Target, an acyl carrier protein from Clostridiaceae: MEYKVKEIISEYLGIEVRDIGLDMDIVEDLGINSYDIVSIVGKFEEEFDIEIPEKDIRLFKTVGDVVNYFMEKK

Starting design, an 87-residue minibinder: SSKEAIVEEVRRFMREQFRKTLDPKAVMEPVLSRYSHLFNGAEKERGRRIGRMISEIAEAGHAASPEEMIDGAIRAFARHLREVLSQ

A model of the two together, with the target as the first chain:
């Protein structure tokens, strides 16, 4: 799960998977617009063939939050 | 026209709609209506969900400018449109 989450983020941002840490804040450390989370969520929904409830998008602060979300919701 | 020409047209139209309202859910309706021939029912509903997700982030109290919200909404929808056009 962790590697697959990092791979999707890597492809979206054009950075290496090894440069993505679980404790990184998606906005502050990865430097993307906080609304870009919606684009990343769309890719996760496609990859995992699931639908993420809109209210759960608020939980995605760090890379680790995303990894934990998908580990718990599977 | 190419996929990217279509994407750019839709992006311009979305910016026009955002000039009328900053409600991303409200913007999605005229966009999906004008370009309805590009989307099936499920793809239209996913477009509406994008608007709702943008609204959730804005309601969570993120200190983002209206332009940051508009740019993010358009990027999310453009990604969806590219996926639709690639099928």
């Amino acid at each position: 799960m962790e590697y697959k989450v990092k791979e999707i983020i890597s492809e979206y941002l054009g950075i290496e998977v090894r440069d993505i840490g679980l404790d990184m804040d998606i906005v502050e450390d990865l430097g993307i617009n906080s609304y870009d989370i919606v684009s990343i969520v769309g890719k996760f929904e496609e990859e995992f063939d699931i639908e993420i409830p809109e209210k759960d998008i608020r939980l995605f602060k760090t890379v680790g939050d995303v990894v934990n979300y998908f580990m718990e919701k599977k | 026209s190419s996929k990217e020409a279509i994407v750019e047209e839709v992006r311009r139209f979305m910016r026009e709609q955002f000039r009328k309202t900053l409600d991303p859910k409200a913007v999605m309706e005229p966009v999906l209506s004008r370009y309805s021939h590009l989307f099936n029912g499920a793809e239209k509903e996913r477009g509406r969900r994008i608007g709702r997700m943008i609204s959730e982030i804005a309601e969570a109290g993120h200190a983002a400018s209206p332009e940051e919200m508009i740019d993010g909404a358009i990027r999310a929808f453009a990604r969806h449109l590219r996926e639709v056009l690639s099928q």

The site on the target combines an acidic cluster (Glu45, Glu51, Glu54) with a largely nonpolar patch (Tyr35, Val38, Val41, Ile57). The binder covers it with helices 3 and 4 and the loop between them. All structures and outcomes here are computed predictions, and real binding may differ.

Trial 1 mutates Ala64 to Arg in the binder's loop, where the alanine rests against target Tyr35. Against the running best, still the starting design, this is predicted to give a far better binder. The pose shifts: Arg64 reaches target Val27, and binder Ile54 and Ile57 leave target Tyr35 for Ser34. The long side chain probably favors this new seating. Arg64 is carried forward.

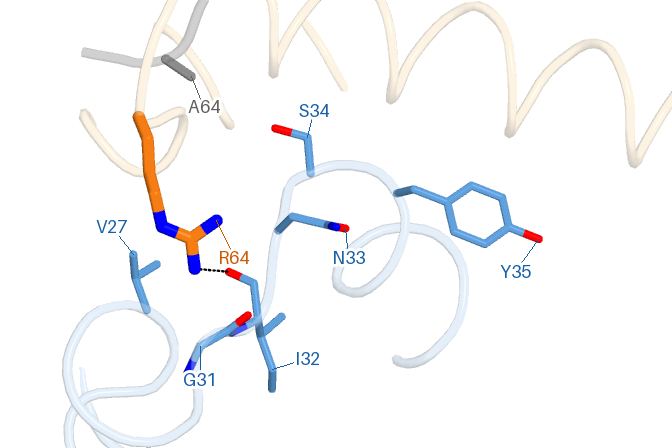
Ala64 to Arg, with the old side chain gray, the new one orange, and target residues including Val27, Ser34 and Tyr35 blue. In every panel, a dashed line is a polar contact in that particular model; the description keeps to bonds found in a majority of the models.

Trial 2 combines Arg64 to Lys with Met69 to His. The arginine touches target Val27, while the methionine, on helix 4, grazes target Ser34. The variant is expected to bind far less tightly than the running best. No reliable pose emerges, so the loss cannot be assigned to either the shorter lysine or the stiffer histidine.

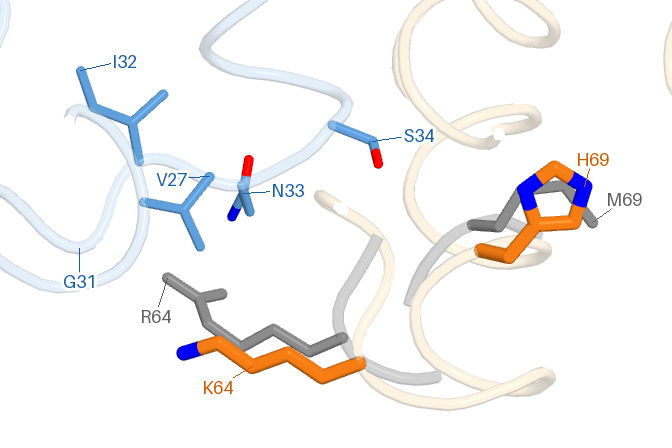
Arg64 to Lys and Met69 to His, overlaid on the earlier pose near target Val27 and Ser34.

Trial 3 changes Glu56 to Val on helix 3, where the glutamate lies against target Glu54 and Lys55. Predicted binding deteriorates sharply. Val56 meets target Arg58 in a shifted pose, with binder Met53 losing target Val41 and binder Ile57 trading target Ile37 for Tyr35 and Ile57. The cost may come from this rearrangement more than from valine itself.

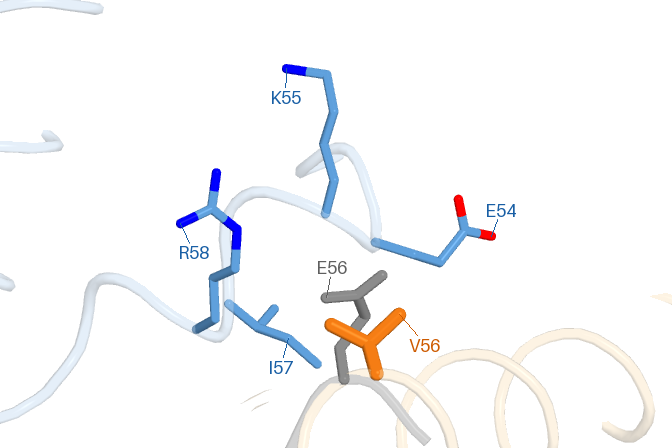
Glu56 to Val beside target Glu54, Lys55, Ile57 and Arg58.

Trial 4 pairs Glu43 to Ile with Glu56 to Val, both on helix 3. Glu43 has no lasting target contact, and Glu56 touches target Glu54 and Lys55. This binder is computed to bind more weakly than the running best. Val56 contacts target Glu54 and Arg58, while Ile43 stays out of the interface. The contacts do not clearly explain why the loss is milder than with Val56 alone.

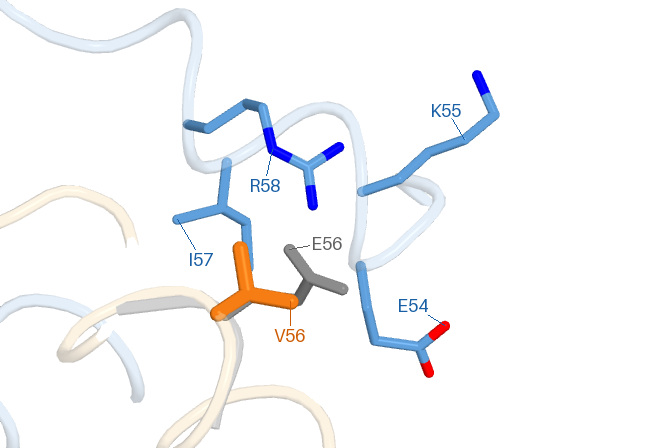
The Glu56 to Val mutation of this pair, with target Glu54, Lys55 and Arg58.

Trial 5 mutates Arg49 to Glu on helix 3. The arginine forms salt bridges with target Glu45, Glu51 and Glu54 and a hydrogen bond to the backbone of target Ile52. Under this mutation, the interface is predicted to become much weaker. The binder cannot be placed with confidence, plausibly because a negative charge now faces the acidic cluster.

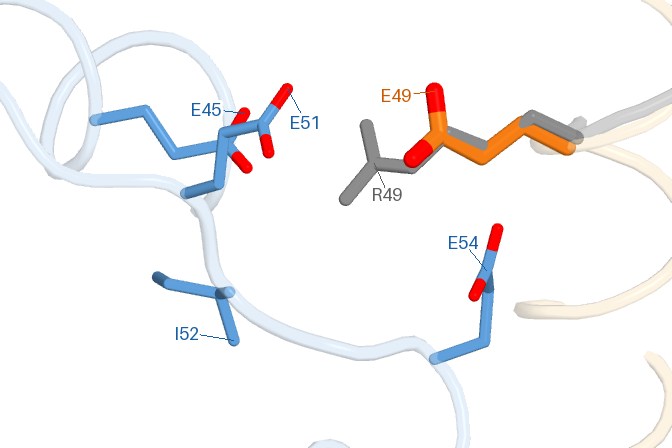
Arg49 to Glu with target Glu45, Glu51, Ile52 and Glu54.

Trial 6 changes Arg52 to Glu, one helical turn along, where the arginine lies against target Glu54 and pairs with its charge. Against the running best, this is predicted to leave a far poorer binder. No dependable pose results. Repulsion from target Glu54 probably replaces the salt bridge.

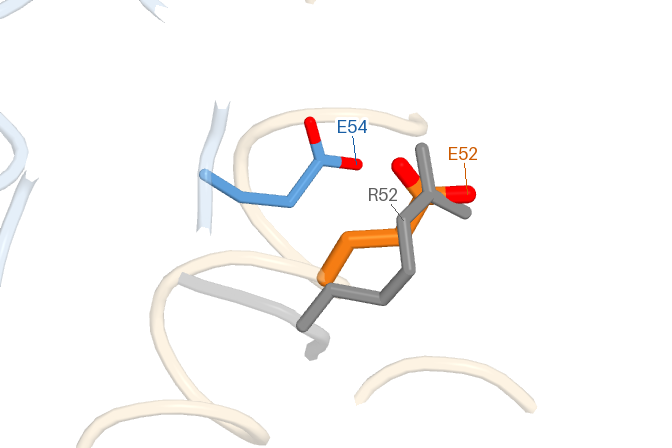
Arg52 to Glu beside target Glu54.

Trial 7 mutates Ile54 to Leu on helix 3, where the isoleucine sits against target Ser34 and Val38. The variant is expected to hold the target far less tightly than the running best. Leucine keeps both partners, but binder His62 loses its hydrogen bond to the backbone of target Phe60, and binder Glu68 loses its packing against target Ser34. Moving the side chain's branch point may disturb the fit nearby.

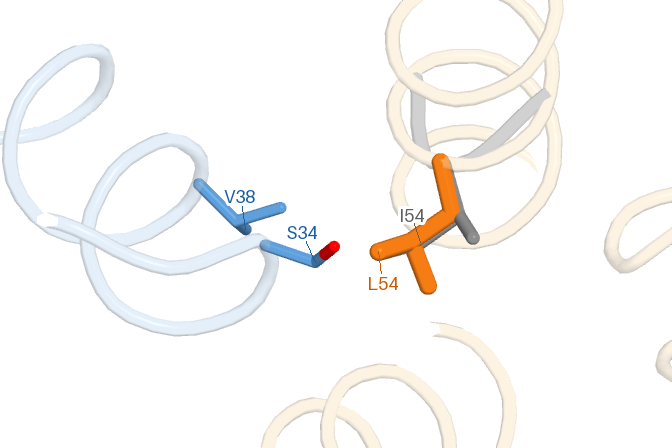
Ile54 to Leu with target Ser34 and Val38.

Trial 8 changes Arg64 to Tyr at the loop's contact with target Val27. Modelled binding falls steeply. Tyrosine finds no stable partner, and the pose shifts to put binder Ile54 and Ile57 back against target Tyr35. A rigid, neutral ring apparently cannot maintain the seating that arginine supports.

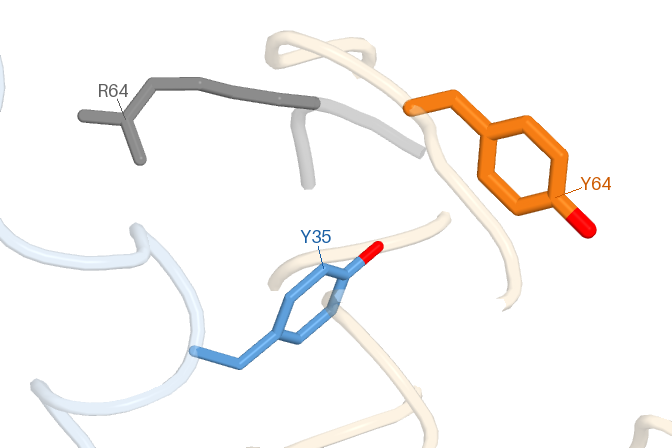
Arg64 to Tyr near target Tyr35, with the old binder overlaid on the new pose.

Trial 9 combines Arg49 to Asp with Arg79 to Lys. Arg49 bridges the target's acidic cluster. Arg79, on helix 4, touches target Tyr35, hydrogen bonds to target Ser39 and sits near the like charge of target Lys43. This binder is computed to bind far more weakly than the running best, and its placement is uncertain. Charge reversal at position 49 is a likely cause, given trial 5, but the lysine's share is unknown.

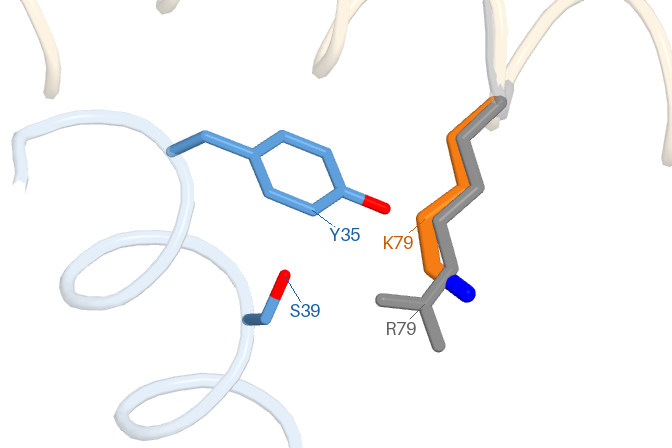
Arg79 to Lys, overlaid on the earlier pose beside target Tyr35 and Ser39.

Trial 10 pairs Arg49 to Phe with Glu68 to Asp. Arg49 engages the target's glutamates, while Glu68, on helix 4, touches target Asn33 and hydrogen bonds to both side chain and backbone of target Ser34. Under these mutations, the interface is expected to weaken greatly, with no trustworthy pose. Phenylalanine cannot form salt bridges and aspartate may fall short of the serine, so either could contribute.

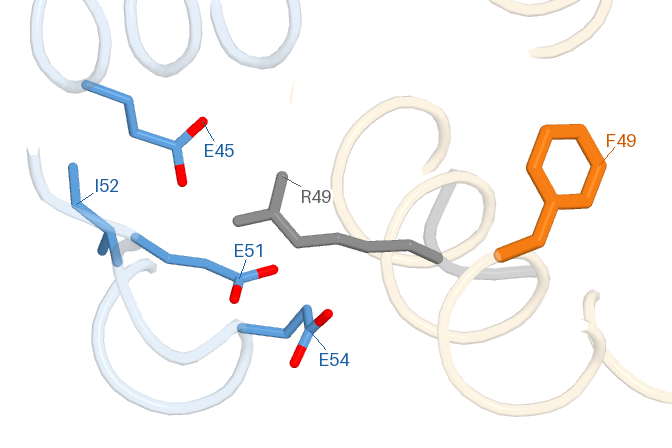
Arg49 to Phe, overlaid on the earlier pose with target Glu45, Glu51, Ile52 and Glu54.

Trial 11 mutates Arg79 to Leu, replacing the side chain that contacts target Tyr35 and Ser39 close to Lys43. Against the running best, the prediction is a far poorer binder. Leucine lies against target Ser39 and Lys43, the pose shifts, and binder His62 leaves target Val27. Losing the hydrogen bond and the tyrosine contact may outweigh any relief from charge repulsion.

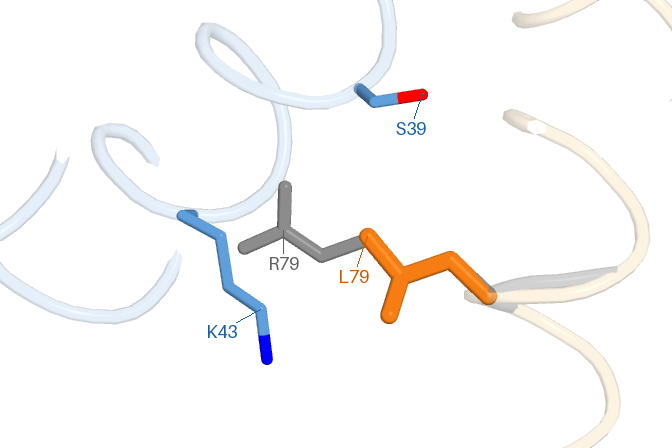
Arg79 to Leu near target Ser39 and Lys43, with the old binder overlaid on the new pose.

Trial 12 changes Ile54 to Val, shortening the side chain that meets target Ser34 and Val38. The variant is expected to bind much less tightly than the running best. Valine keeps target Val38 but exchanges Ser34 for Tyr35, and binder Ile57 loses target Ser34 and Ile37. Together with the leucine result, this suggests that both the size and the branching of isoleucine matter.

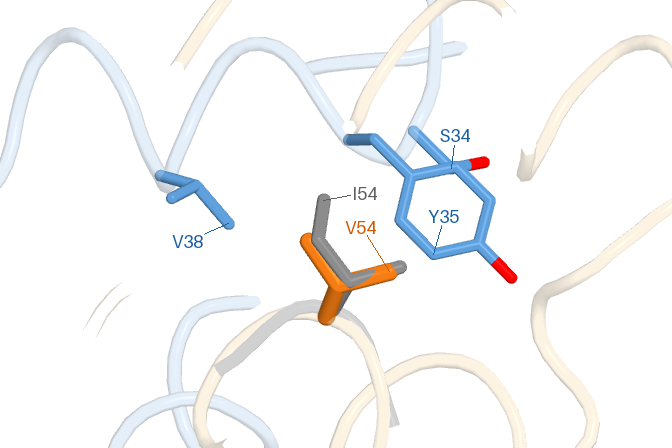
Ile54 to Val with target Ser34, Tyr35 and Val38.

Trial 13 mutates His62 to Leu in the loop. The histidine touches target Val27 and Ile37 and hydrogen bonds to the backbone of target Phe60. Predicted binding improves. Leucine gives up the hydrogen bond but keeps both nonpolar partners, which probably suit an aliphatic side chain better than a polar ring. Leu62 joins Arg64 in the running best.

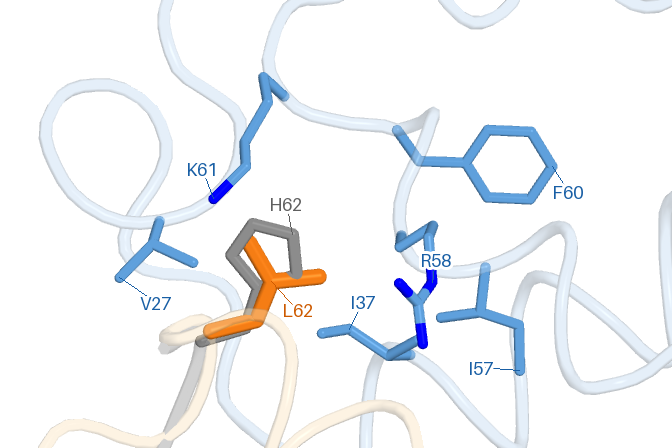
His62 to Leu among target residues including Val27, Ile37, Phe60 and Lys61.

Trial 14 changes Arg75 to Phe on helix 4, where the arginine lies against target Tyr35. This binder is computed to bind far more weakly than the running best. Phenylalanine touches the same tyrosine, so the contacts leave the loss unexplained. Arginine's charge or flexibility may matter here.

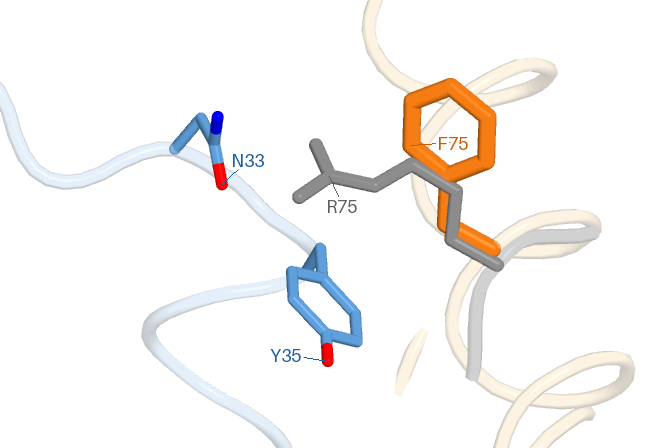
Arg75 to Phe beside target Asn33 and Tyr35.

Trial 15 combines Glu56 to Val with Arg79 to Asp. Glu56 touches target Glu54 and Lys55 and now also forms a salt bridge with target Arg58. Arg79 contacts target Tyr35 and Ser39. Under these mutations, the interface is predicted to become stronger. Val56 keeps the packing without the salt bridge, and Asp79 touches and hydrogen bonds to target Tyr35, which binder Ala76 no longer contacts. The new hydrogen bond may help, but Asp79 is never tested alone, and the earlier Val56 variants lack Leu62, so neither mutation can take the credit. Both are carried forward.

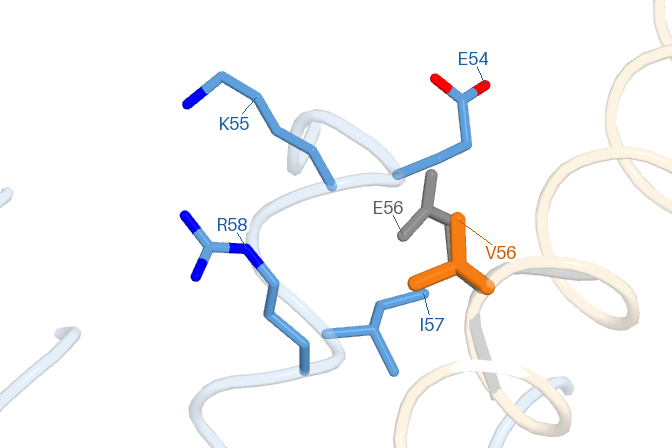
Glu56 to Val with target Glu54, Lys55, Ile57 and Arg58.

Trial 16 pairs Met69 to Gln with Gly72 to Gln on helix 4. Both original residues just brush target Ser34, and the glycine also grazes target Tyr35. Against the running best, the pair is predicted to make a much poorer binder. Gln69 hydrogen bonds to target Ser34, and Gln72 meets target Asn33, Ser34 and Tyr35. However, binder Ile54, Leu62 and Arg64 lose their packing against target Ser34, Ile37 and Val27, respectively. The added bulk may pry those contacts apart.

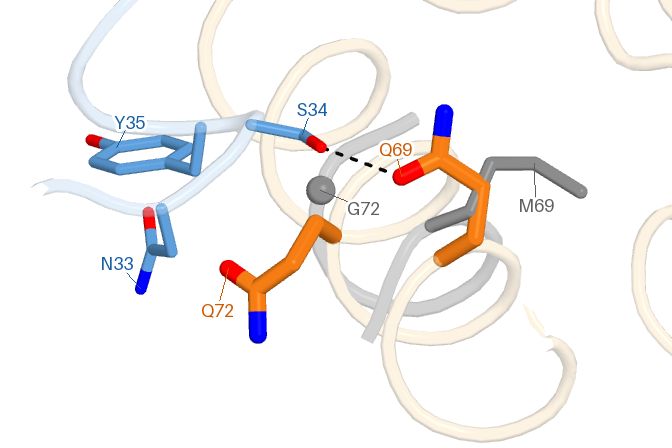
Met69 to Gln and Gly72 to Gln with target Asn33, Ser34 and Tyr35.

Trial 17 combines Arg52 to Met with Asp79 to Tyr. Arg52 forms a salt bridge with target Glu54, and Asp79 hydrogen bonds to target Tyr35. The variant is expected to bind far less tightly than the running best, and no convincing pose appears. The missing charge at position 52, the large ring at position 79, or both may be responsible.

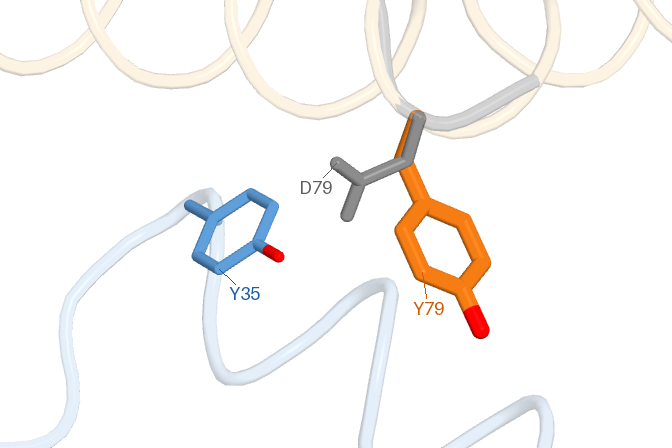
Asp79 to Tyr, overlaid on the earlier pose beside target Tyr35.

The best design overall comes from trial 15. It carries Glu56 to Val, His62 to Leu, Ala64 to Arg and Arg79 to Asp, has a confidently modelled interface, and is predicted to bind far better than the start.

Final design: SSKEAIVEEVRRFMREQFRKTLDPKAVMEPVLSRYSHLFNGAEKERGRRIGRMISVIAEAGLARSPEEMIDGAIRAFADHLREVLSQ

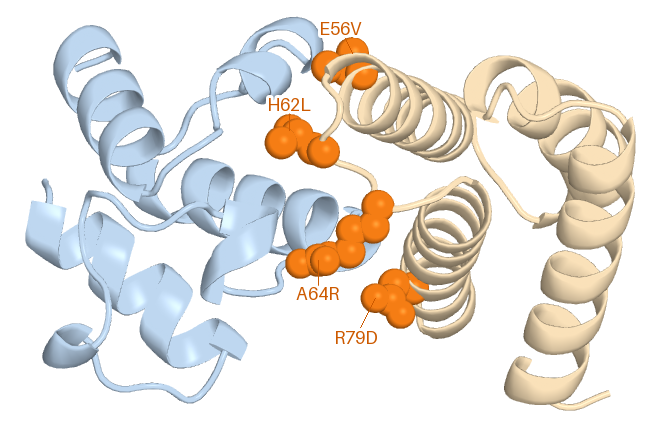
The whole final complex, with the target pale blue, the binder pale orange and the side chains that differ from the start as orange spheres.

Against this target, the predictions favor positive charge facing the acidic cluster: binder Arg49 for target Glu45, Glu51 and Glu54, and binder Arg52 for target Glu54. Beside these, helix 3 supplies nonpolar packing through Met53, Ile54 and Ile57, with isoleucine strongly preferred to leucine or valine at position 54. In the loop, the predictions favor Leu62 against target Val27 and Ile37, along with Arg64, which in the final model hydrogen bonds to the backbone of target Val27 and forms a salt bridge with target Glu28. On helix 4, the favored design has Glu68 hydrogen bonding to target Ser34, and Arg75 and Asp79 against target Tyr35. Binder Asp79 and Val56 are supported only as a pair, in the presence of Leu62.

The predictions disfavor acids at binder positions 49 and 52, tyrosine at 64, phenylalanine at 75, leucine at 79, and paired glutamines at 69 and 72. They also disfavor changes that return binder Ile54 and Ile57 to target Tyr35, preferring those side chains seated against target Ser34.